# Antibody mutations against a helix-turn-helix domain-containing protein

This site on a helix-turn-helix domain-containing protein poses a mixed chemical problem. Arginines and acidic side chains lie beside hydrophobic residues and exposed loop backbone, so a binder must cover the nonpolar surface while compensating polar groups for the water they lose.

Target: MTTAIATAELLTVPEVMARLKLGRSTVYDLIRSRRLTSITIGRARRVPADSVRDFINHEIEEAA

Starting antibody Fv: VH: QVQLVQSGAEVKKPGASVKVSCKASGYTFKYGLLNWMRQAPGQGLEWMGWIELKYGNTTYADKFQGRVTFTLDTSISTAYMELSRLRSDDTAVYYCARLRSLLSPKNYWGQGTLVTVSS VL: DVVMTQSPLSLPVTLGQPASISCRSSQSLLNDNGDNRLHWYLQKPGQSPQLLIYLASNRASGVPDRFSGSGSGTDFTLKISRVEAEDVGVYYCMQDLGLRITFGQGTKLEIK

Here is the predicted structure of the unmutated complex.
């Protein structure tokens, strides 16, 4: 039995746009306001998938 | 019940500073933006900027850049707005507000804090 | 900054009659989600502002259906189908495109 190694999933901005069904400028507004976390690897911006999940959960909680 | 409760009215001399507090009750600070606005007597609403609640990042309206500072004390769910080098035309009611988010229609305003600047 | 221009600035209305307030922005408020980032607030005498309409046309919770918003891009309208005494106050349009906010000058609605 082989134990799977969990890996962090990093999304590109277009992938975040697709998951959230949001435009590019809206996604960058979320990054700028720190509602989405991002990191830069070289010139590439990446968003942890967990950050997107946390954002969704916080927005659902706010709407409740 | 969710509320934003602001500190009481203040009277200041020109050249002084004022620090207005805005305490959240009925929920905890987690994320999102807290906006600050002001309204001079008989005048319209004017946006001063926001503070982001998770990390404390700020954006200030150009008019206030260099004179205003927003801060947080997350341990007591409180935000602060400090305006320095006060002038008589800074006399206004100051508001904190949690405005509509991307997914939520909910909007909460503090009760307002009158700051009077007179010699 | 985006300039918001309201018309009229003073609006005396007979009870039970309709009212209409116009708001124009210096640039399009339509974002790349297809949302018009235009909102309407009412400030009743002695009170904090309260949200009436968000994203141009959606009524906020608890807002009577006599209030409606319409428009897109740069031109927006708030309508009250039958003005009631409780509708007195100052109405503001507000834009938050790009997370920066500007308000219109306000429209003071009074019963004549």
């Amino acid at each position: 039995m082989t134990t799977a190694i969990a890996t962090a999933e990093l999304l590109t901005v277009p992938e975040v746009m697709a998951r959230l069904k949001l435009g590019r400028s809206t996604v960058y507004d979320l990054i700028r306001s720190r509602r989405l976390t991002s990191i830069t690897i070289g010139r590439a911006r990446r968003v942890p998938a967990d950050s997107v999940r946390d954002f969704i959960n916080h927005e659902i909680e706010e709407a409740a | 019940q969710v509320q934003l409760v602001q500190s009481g009215a203040e009277v200041k001399k020109p050249g002084a500073s004022v620090k207005v507090s805005c305490k959240a009750s009925g929920y905890t600070f987690k994320y999102g933006l807290l906006n600050w606005m002001r309204q001079a007597p008989g005048q319209g609403l004017e946006w001063m900027g926001w503070i982001e609640l998770k990390y404390g990042n700020t954006t200030y309206a150009d008019k206030f850049q260099g004179r205003v500072t927003f801060t947080l004390d997350t341990s007591i769910s409180t935000a602060y707005m400090e305006l320095s080098r006060l002038r008589s035309d800074d006399t206004a009611v100051y508001y904190c507000a949690r405005l509509r988010s991307l997914l939520s229609p909910k909007n909460y305003w503090g009760q307002g804090t009158l700051v009077t600047v007179s010699s | 900054d985006v300039v918001m221009t309201q018309s009229p600035l003073s609006l005396p209305v007979t009870l039970g009659q309709p009212a209409s307030i116009s708001c124009r922005s210096s640039q399009s408020l339509l974002n790349d989600n297809g949302d018009n980032r235009l909102h309407w607030y009412l400030q009743k005498p002695g009170q904090s502002p309260q949200l009436l309409i968000y994203l141009a046309s959606n009524r906020a919770s608890g807002v009577p259906d006599r209030f409606s918003g319409s428009g897109s891009g740069t031109d927006f309208t708030l309508k009250i189908s039958r003005v009631e005494a409780e509708d007195v106050g100052v109405y503001y349009c507000m834009q938050d495109l790009g997370l920066r906010i500007t308000f219109g000058q306000g429209t003071k609605l009074e019963i004549k």

Numbering is sequential along each chain, and binder residues are marked VH or VL. All structures and outcomes here are computed rather than measured, and real binding may differ.

## VH Tyr55 to Asn, VL Asn33 to Gly

In the starting design, VH Tyr55 rests against target Arg34, while VL Asn33 touches target Leu22 and hydrogen-bonds to the Gly23 backbone. With Asn and Gly in their places, the binder is predicted to underperform the start, which remains the running best. No reliable pose emerges to show which mutation matters.

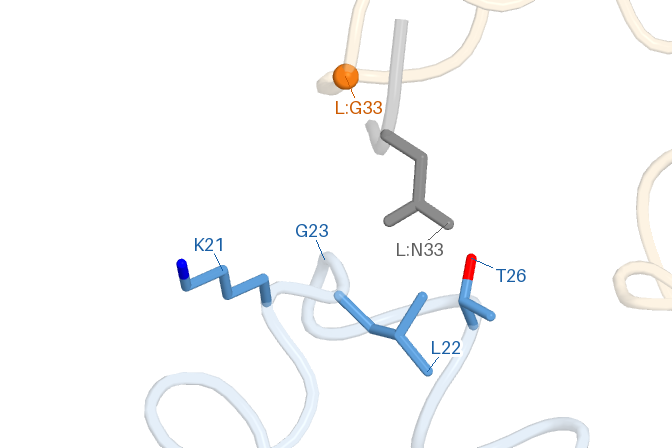
VL Asn33 to Gly is overlaid on the earlier pose, with the old side chain gray, the new residue orange, and target Leu22, Gly23 and Thr26 blue. Only one of the repeated predictions is pictured each time, with dashes for its possible hydrogen bonds; the text counts only contacts that most of the models share.

## VH Tyr55 to Asn, VH Asn57 to Ala

Both residues face target Arg34, although VH Asn57 only grazes it. After these mutations, the binder is expected to bind more loosely. Its placement is uncertain, so contacts cannot explain the loss.

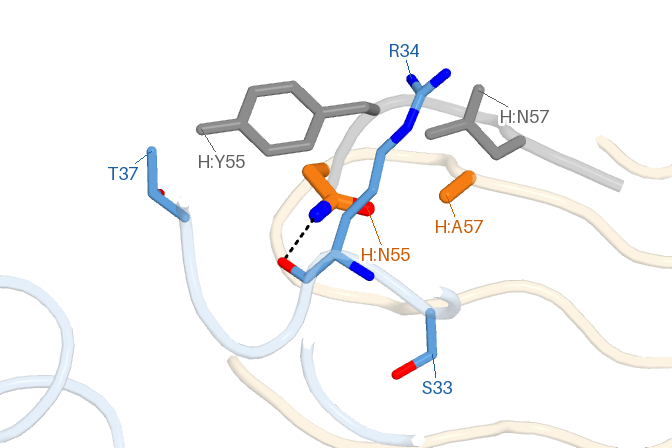
VH Tyr55 to Asn and Asn57 to Ala appear with target Ser33, Arg34 and Thr37.

## VH Lys30 to Asn

VH Lys30, in CDR-H1, makes no lasting contact with the target. For the Asn variant, predicted affinity improves, and this candidate becomes the running best.

VH Asn30 has no steady partner either, but hydrogen bonds appear from VH Tyr31 to target Glu59 and from VH Lys54 to target Thr37. The benefit seems indirect, perhaps a change in how the neighboring loops settle.

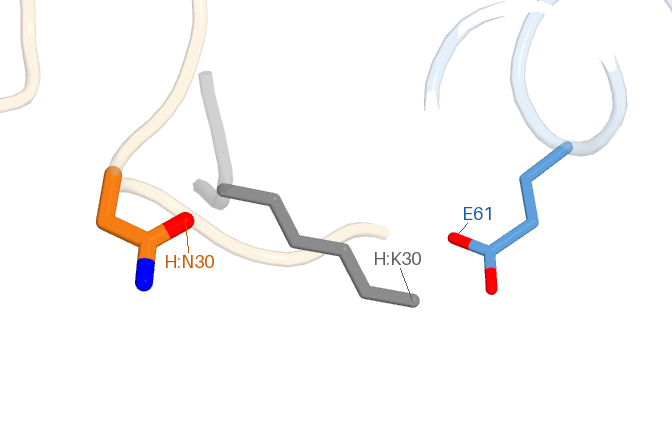
VH Lys30 to Asn is shown with target Glu61.

## VH Leu33 to Val, VL Leu99 to Phe

VH Leu33 contacts target Ser33, and VL Leu99 lies against target Asp29 and Arg32. The modelled complex with Val and Phe binds less tightly than the running best. Its geometry is unresolved; the shorter Val may leave a gap, or the bulkier Phe may crowd the helix.

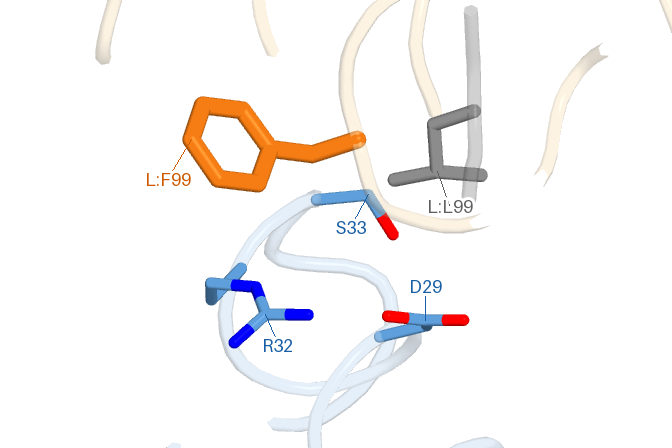
VL Leu99 to Phe appears beside target Asp29, Arg32 and Ser33.

## VH Tyr31 to Lys

VH Tyr31 touches target Arg35, His58, Glu59 and Glu62, and hydrogen-bonds to Glu59. Assessed with Lys here, the binder is predicted to underperform the running best by a wide margin. There is no dependable pose, but a flexible cation probably cannot replace the broad ring and its hydroxyl, even near glutamates.

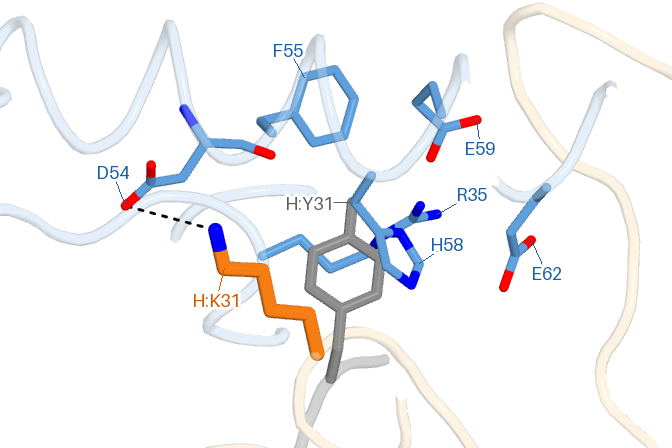
VH Tyr31 to Lys is shown among target Arg35, Phe55, His58, Glu59 and Glu62.

## VH Glu52 to Asn, VH Asn57 to Ala

In CDR-H2, VH Glu52 leans on target Arg34 and VH Asn57 brushes it. After both mutations, the binder is expected to bind tighter, and both carry forward.

VH Asn52 hydrogen-bonds to the backbone of target Ser33 and Arg34, while VH Ala57 stays peripheral. VH Tyr27 gains a hydrogen bond to target Glu62, VH Leu33 replaces VH Tyr31 against target Arg35, and the bond to target Thr37 disappears. An amide can donate hydrogen bonds where a carboxylate cannot, which plausibly suits exposed backbone, though neither mutation is tested alone.

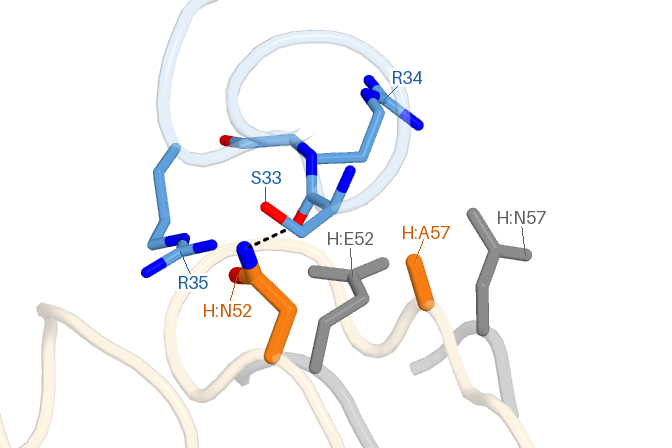
VH Glu52 to Asn and Asn57 to Ala appear with target Ser33, Arg34 and Arg35.

## VH Leu33 to Pro, VL Asp32 to Asn

VH Leu33 meets target Ser33 and Arg35. VL Asp32 hydrogen-bonds to the backbone of target Arg24 and Ser25 and to the Ser25 and Thr26 side chains. For the Pro and Asn variant, computed affinity declines sharply.

No pose is trustworthy. Proline may distort CDR-H1, or neutral Asn may be a poorer partner for the start of a helix, where free backbone NH groups favor negative charge.

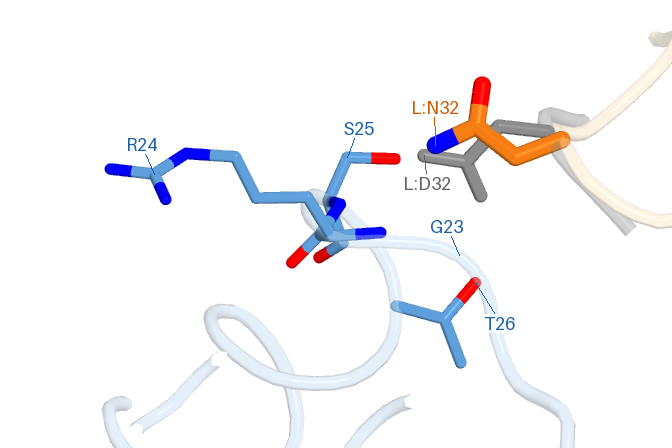
VL Asp32 to Asn is overlaid on the earlier pose beside target Gly23 through Thr26.

## VH Leu33 to Trp, VL Asn33 to Met

VH Leu33 sits against target Ser33 and Arg35, and VL Asn33 engages target Leu22 and Gly23. The modelled complex with Trp and Met binds far less tightly than the running best. Its arrangement is unclear, though the large indole may simply not fit.

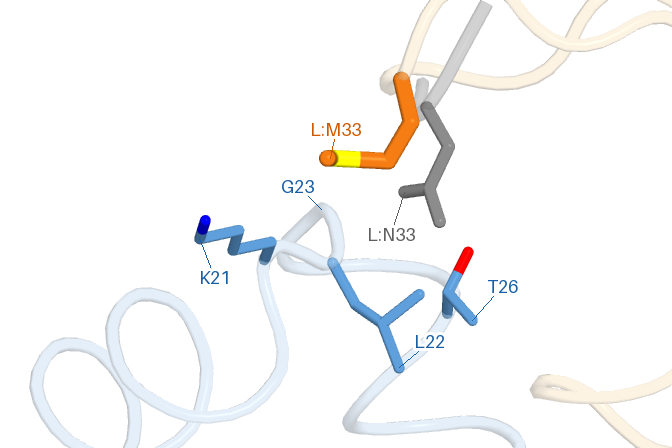
VL Asn33 to Met is shown with target Leu22, Gly23 and Thr26.

## VH Leu102 to Phe, VL Asp32 to Lys

VH Leu102, in CDR-H3, covers target Leu22 and Phe55, and its backbone hydrogen-bonds to target Glu59. VL Asp32 bonds to target Arg24 through Thr26. With Phe and Lys, the binder is predicted to fall far below the running best. No convincing pose results, but Lys reverses the charge and cannot accept hydrogen bonds as Asp does, a plausible cost.

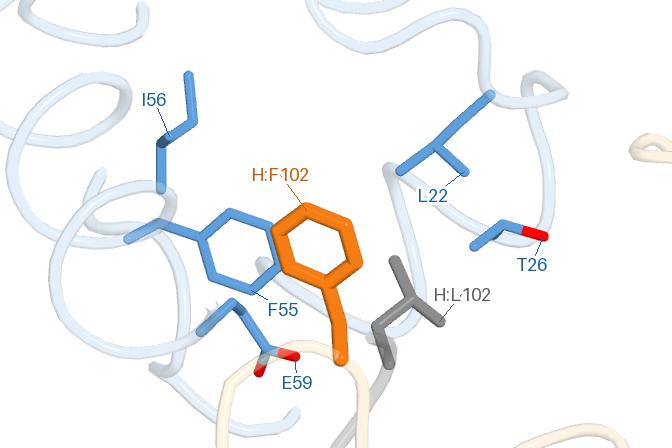
VH Leu102 to Phe is overlaid on the earlier pose near target Leu22, Phe55 and Glu59.

## VH Leu102 to Phe

This candidate changes only the leucine covering target Leu22 and Phe55. After the mutation to Phe, the binder is expected to bind as before, so Leu stays.

The ring preserves those contacts and the backbone bond, and also touches target Thr26 and Glu59. Since Phe alone is tolerated, VL Lys32 probably explains the preceding loss.

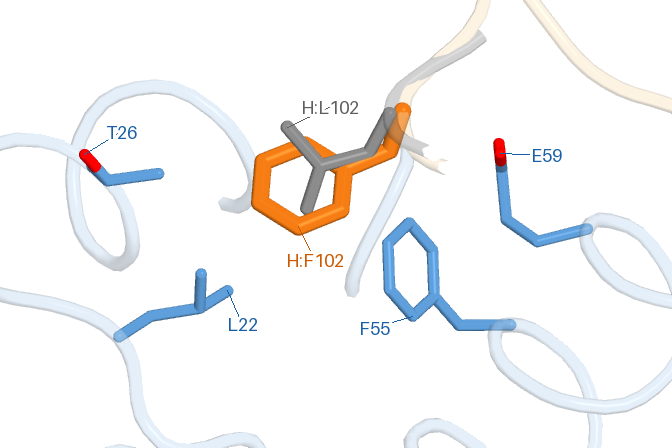
VH Leu102 to Phe appears with target Leu22, Thr26, Phe55 and Glu59.

## VH Tyr27 to Asn, VL Asn33 to Ile

VH Tyr27 touches and hydrogen-bonds to target Glu62, while VL Asn33 bonds to the target Gly23 backbone. For the Asn and Ile variant, predicted affinity declines.

VH Asn27 loses steady contact, and VL Ile33 retains only target Leu22, although VH Tyr31 regains target Arg35. The missing ring or the branched, nonpolar Ile could be responsible.

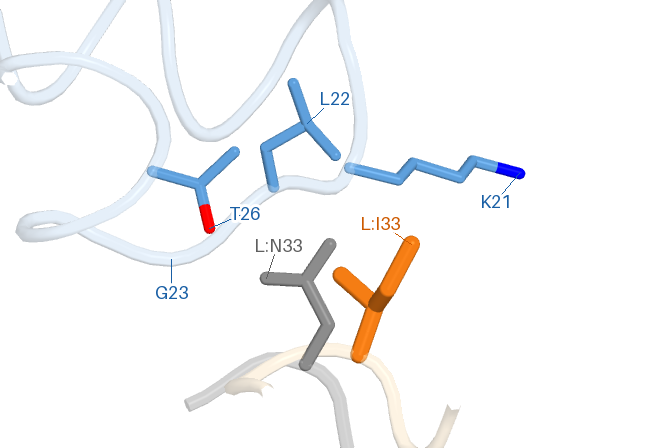
VL Asn33 to Ile is shown beside target Leu22, Gly23 and Thr26.

## VH Tyr55 to Arg, VH Arg100 to Ala

VH Tyr55 lies along target Arg34, whereas VH Arg100 has no consistent target partner. The modelled complex with both mutations binds less tightly than the running best.

VH Arg55 still meets target Arg34 and adds a hydrogen bond to target Thr37, but VH Tyr27 loses its packing against target Glu62. Repulsion between arginines may outweigh the new bond, or VH Arg100 may support CDR-H3 indirectly.

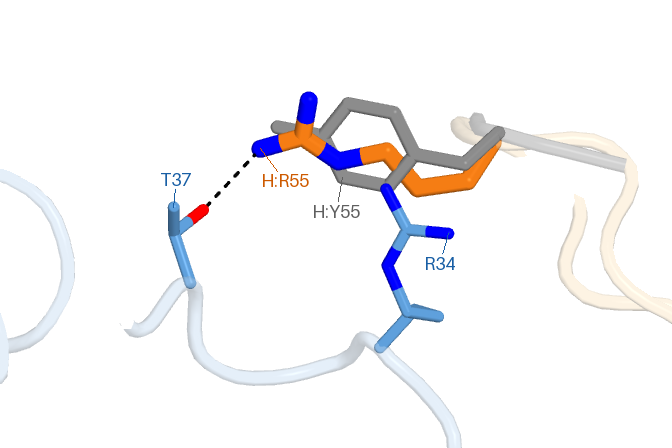
VH Tyr55 to Arg appears with target Arg34 and Thr37.

## VL Asn33 to Thr

VL Asn33 contacts target Leu22 and bonds to the Gly23 backbone. Assessed with Thr, the binder is predicted to perform like the running best, which keeps Asn. Thr maintains both interactions and adds a hydrogen bond to target Thr26, suggesting that another small polar residue serves equally well.

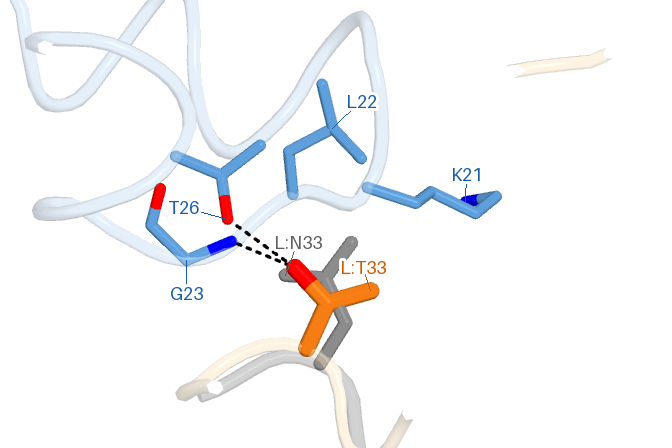
VL Asn33 to Thr is shown with target Leu22, Gly23 and Thr26.

## VH Asn30 to Tyr, VL Asn33 to Met

VH Asn30 skims target His58, and VL Asn33 engages target Leu22 and Gly23. After the mutations to Tyr and Met, the binder is expected to bind as before, and neither is kept.

VH Tyr30 finds no stable contact, and VH Tyr31 loses target Glu62. VL Met33 gives up the hydrogen bond but lies against target Leu22, Gly23 and Thr26, so packing may compensate. This tolerance points to VH Trp33 as the likelier problem in the earlier Met candidate.

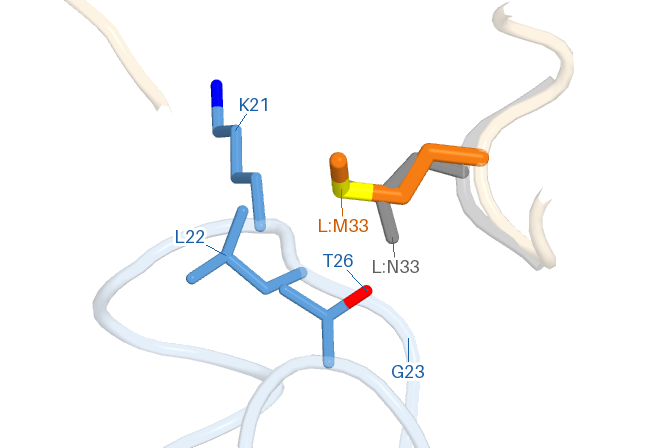
VL Asn33 to Met appears beside target Leu22, Gly23 and Thr26.

## VH Tyr55 to Asn, VL Asn31 to Asp

VH Tyr55 rests on target Arg34, and VL Asn31 scarcely reaches target Thr26. For the Asn and Asp variant, computed affinity improves, giving a new running best.

VH Asn55 hydrogen-bonds to the target Arg34 backbone, VL Asp31 has no steady contact, and VL Leu99 gains target Ser33. VH Asn55 appeared earlier in losing candidates, both carrying VH Glu52. It may need VH Asn52 nearby, or VL Asp31 may supply the gain through longer-range electrostatics.

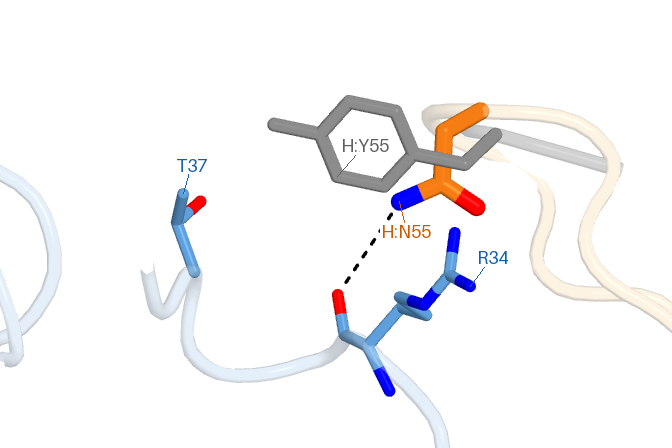
VH Tyr55 to Asn is shown with target Arg34 and Thr37.

## VH Tyr27 to Phe

VH Tyr27 now only grazes target Glu62. The modelled complex with Phe binds about as tightly as the running best, so Tyr stays. Phe makes no persistent contact, suggesting that the hydroxyl contributes little in this background.

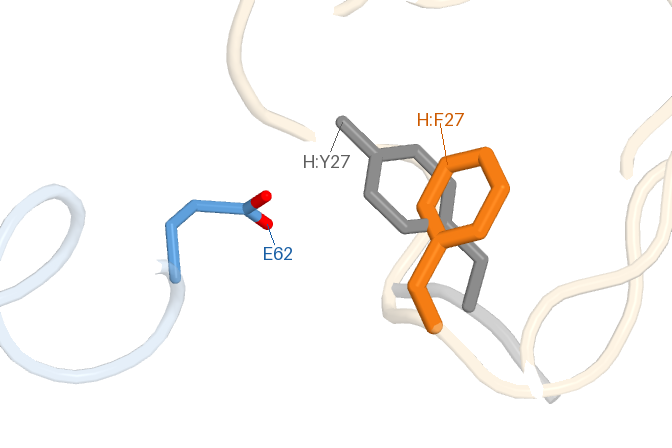
VH Tyr27 to Phe appears with target Glu62.

## The overall best design

The best design carries VH Lys30 to Asn, Glu52 to Asn, Tyr55 to Asn and Asn57 to Ala, plus VL Asn31 to Asp. It is predicted to bind far better than the start, with moderate confidence in its interface.

Sequence: VH: QVQLVQSGAEVKKPGASVKVSCKASGYTFNYGLLNWMRQAPGQGLEWMGWINLKNGATTYADKFQGRVTFTLDTSISTAYMELSRLRSDDTAVYYCARLRSLLSPKNYWGQGTLVTVSS VL: DVVMTQSPLSLPVTLGQPASISCRSSQSLLDDNGDNRLHWYLQKPGQSPQLLIYLASNRASGVPDRFSGSGSGTDFTLKISRVEAEDVGVYYCMQDLGLRITFGQGTKLEIK

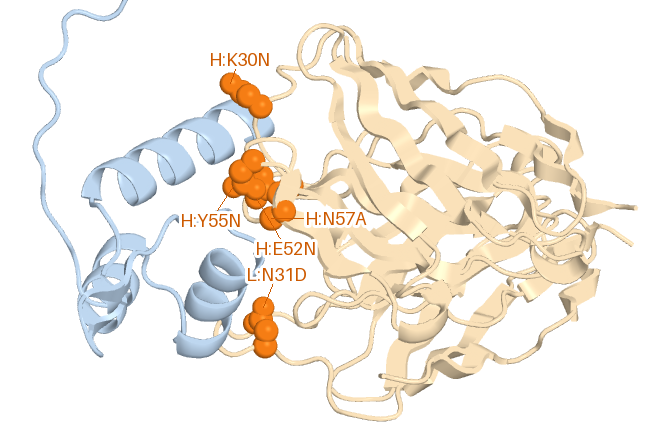
The whole complex shows the target in pale blue, the binder in pale orange and the mutated side chains as orange spheres.

## What this target wants

The predictions favor short polar side chains facing exposed target backbone. VH Asn52 and Asn55 offer amides around target Ser33 and Arg34, while VL Asp32 offers a carboxylate to target Arg24 through Thr26. Beside it, VL position 33 accepts Asn, Thr and apparently Met.

They also favor Tyr at VH 31 against target His58 and Glu59, and Leu or Phe at VH 102 over target Leu22 and Phe55. Leucines at VH 33 and VL 99 flank target Ser33. CDR-H3 adds hydrogen bonds to target Glu59 and a salt bridge from VH Arg98 to target Glu62, although that arginine is never varied.

The clearest things to avoid are Lys at VH 31 and VL 32. Paired mutations also caution against Pro or Trp at VH 33, Asn at VL 32 and Arg at VH 55. An added contact does not by itself promise tighter predicted binding, so judge each side chain together with its neighbors.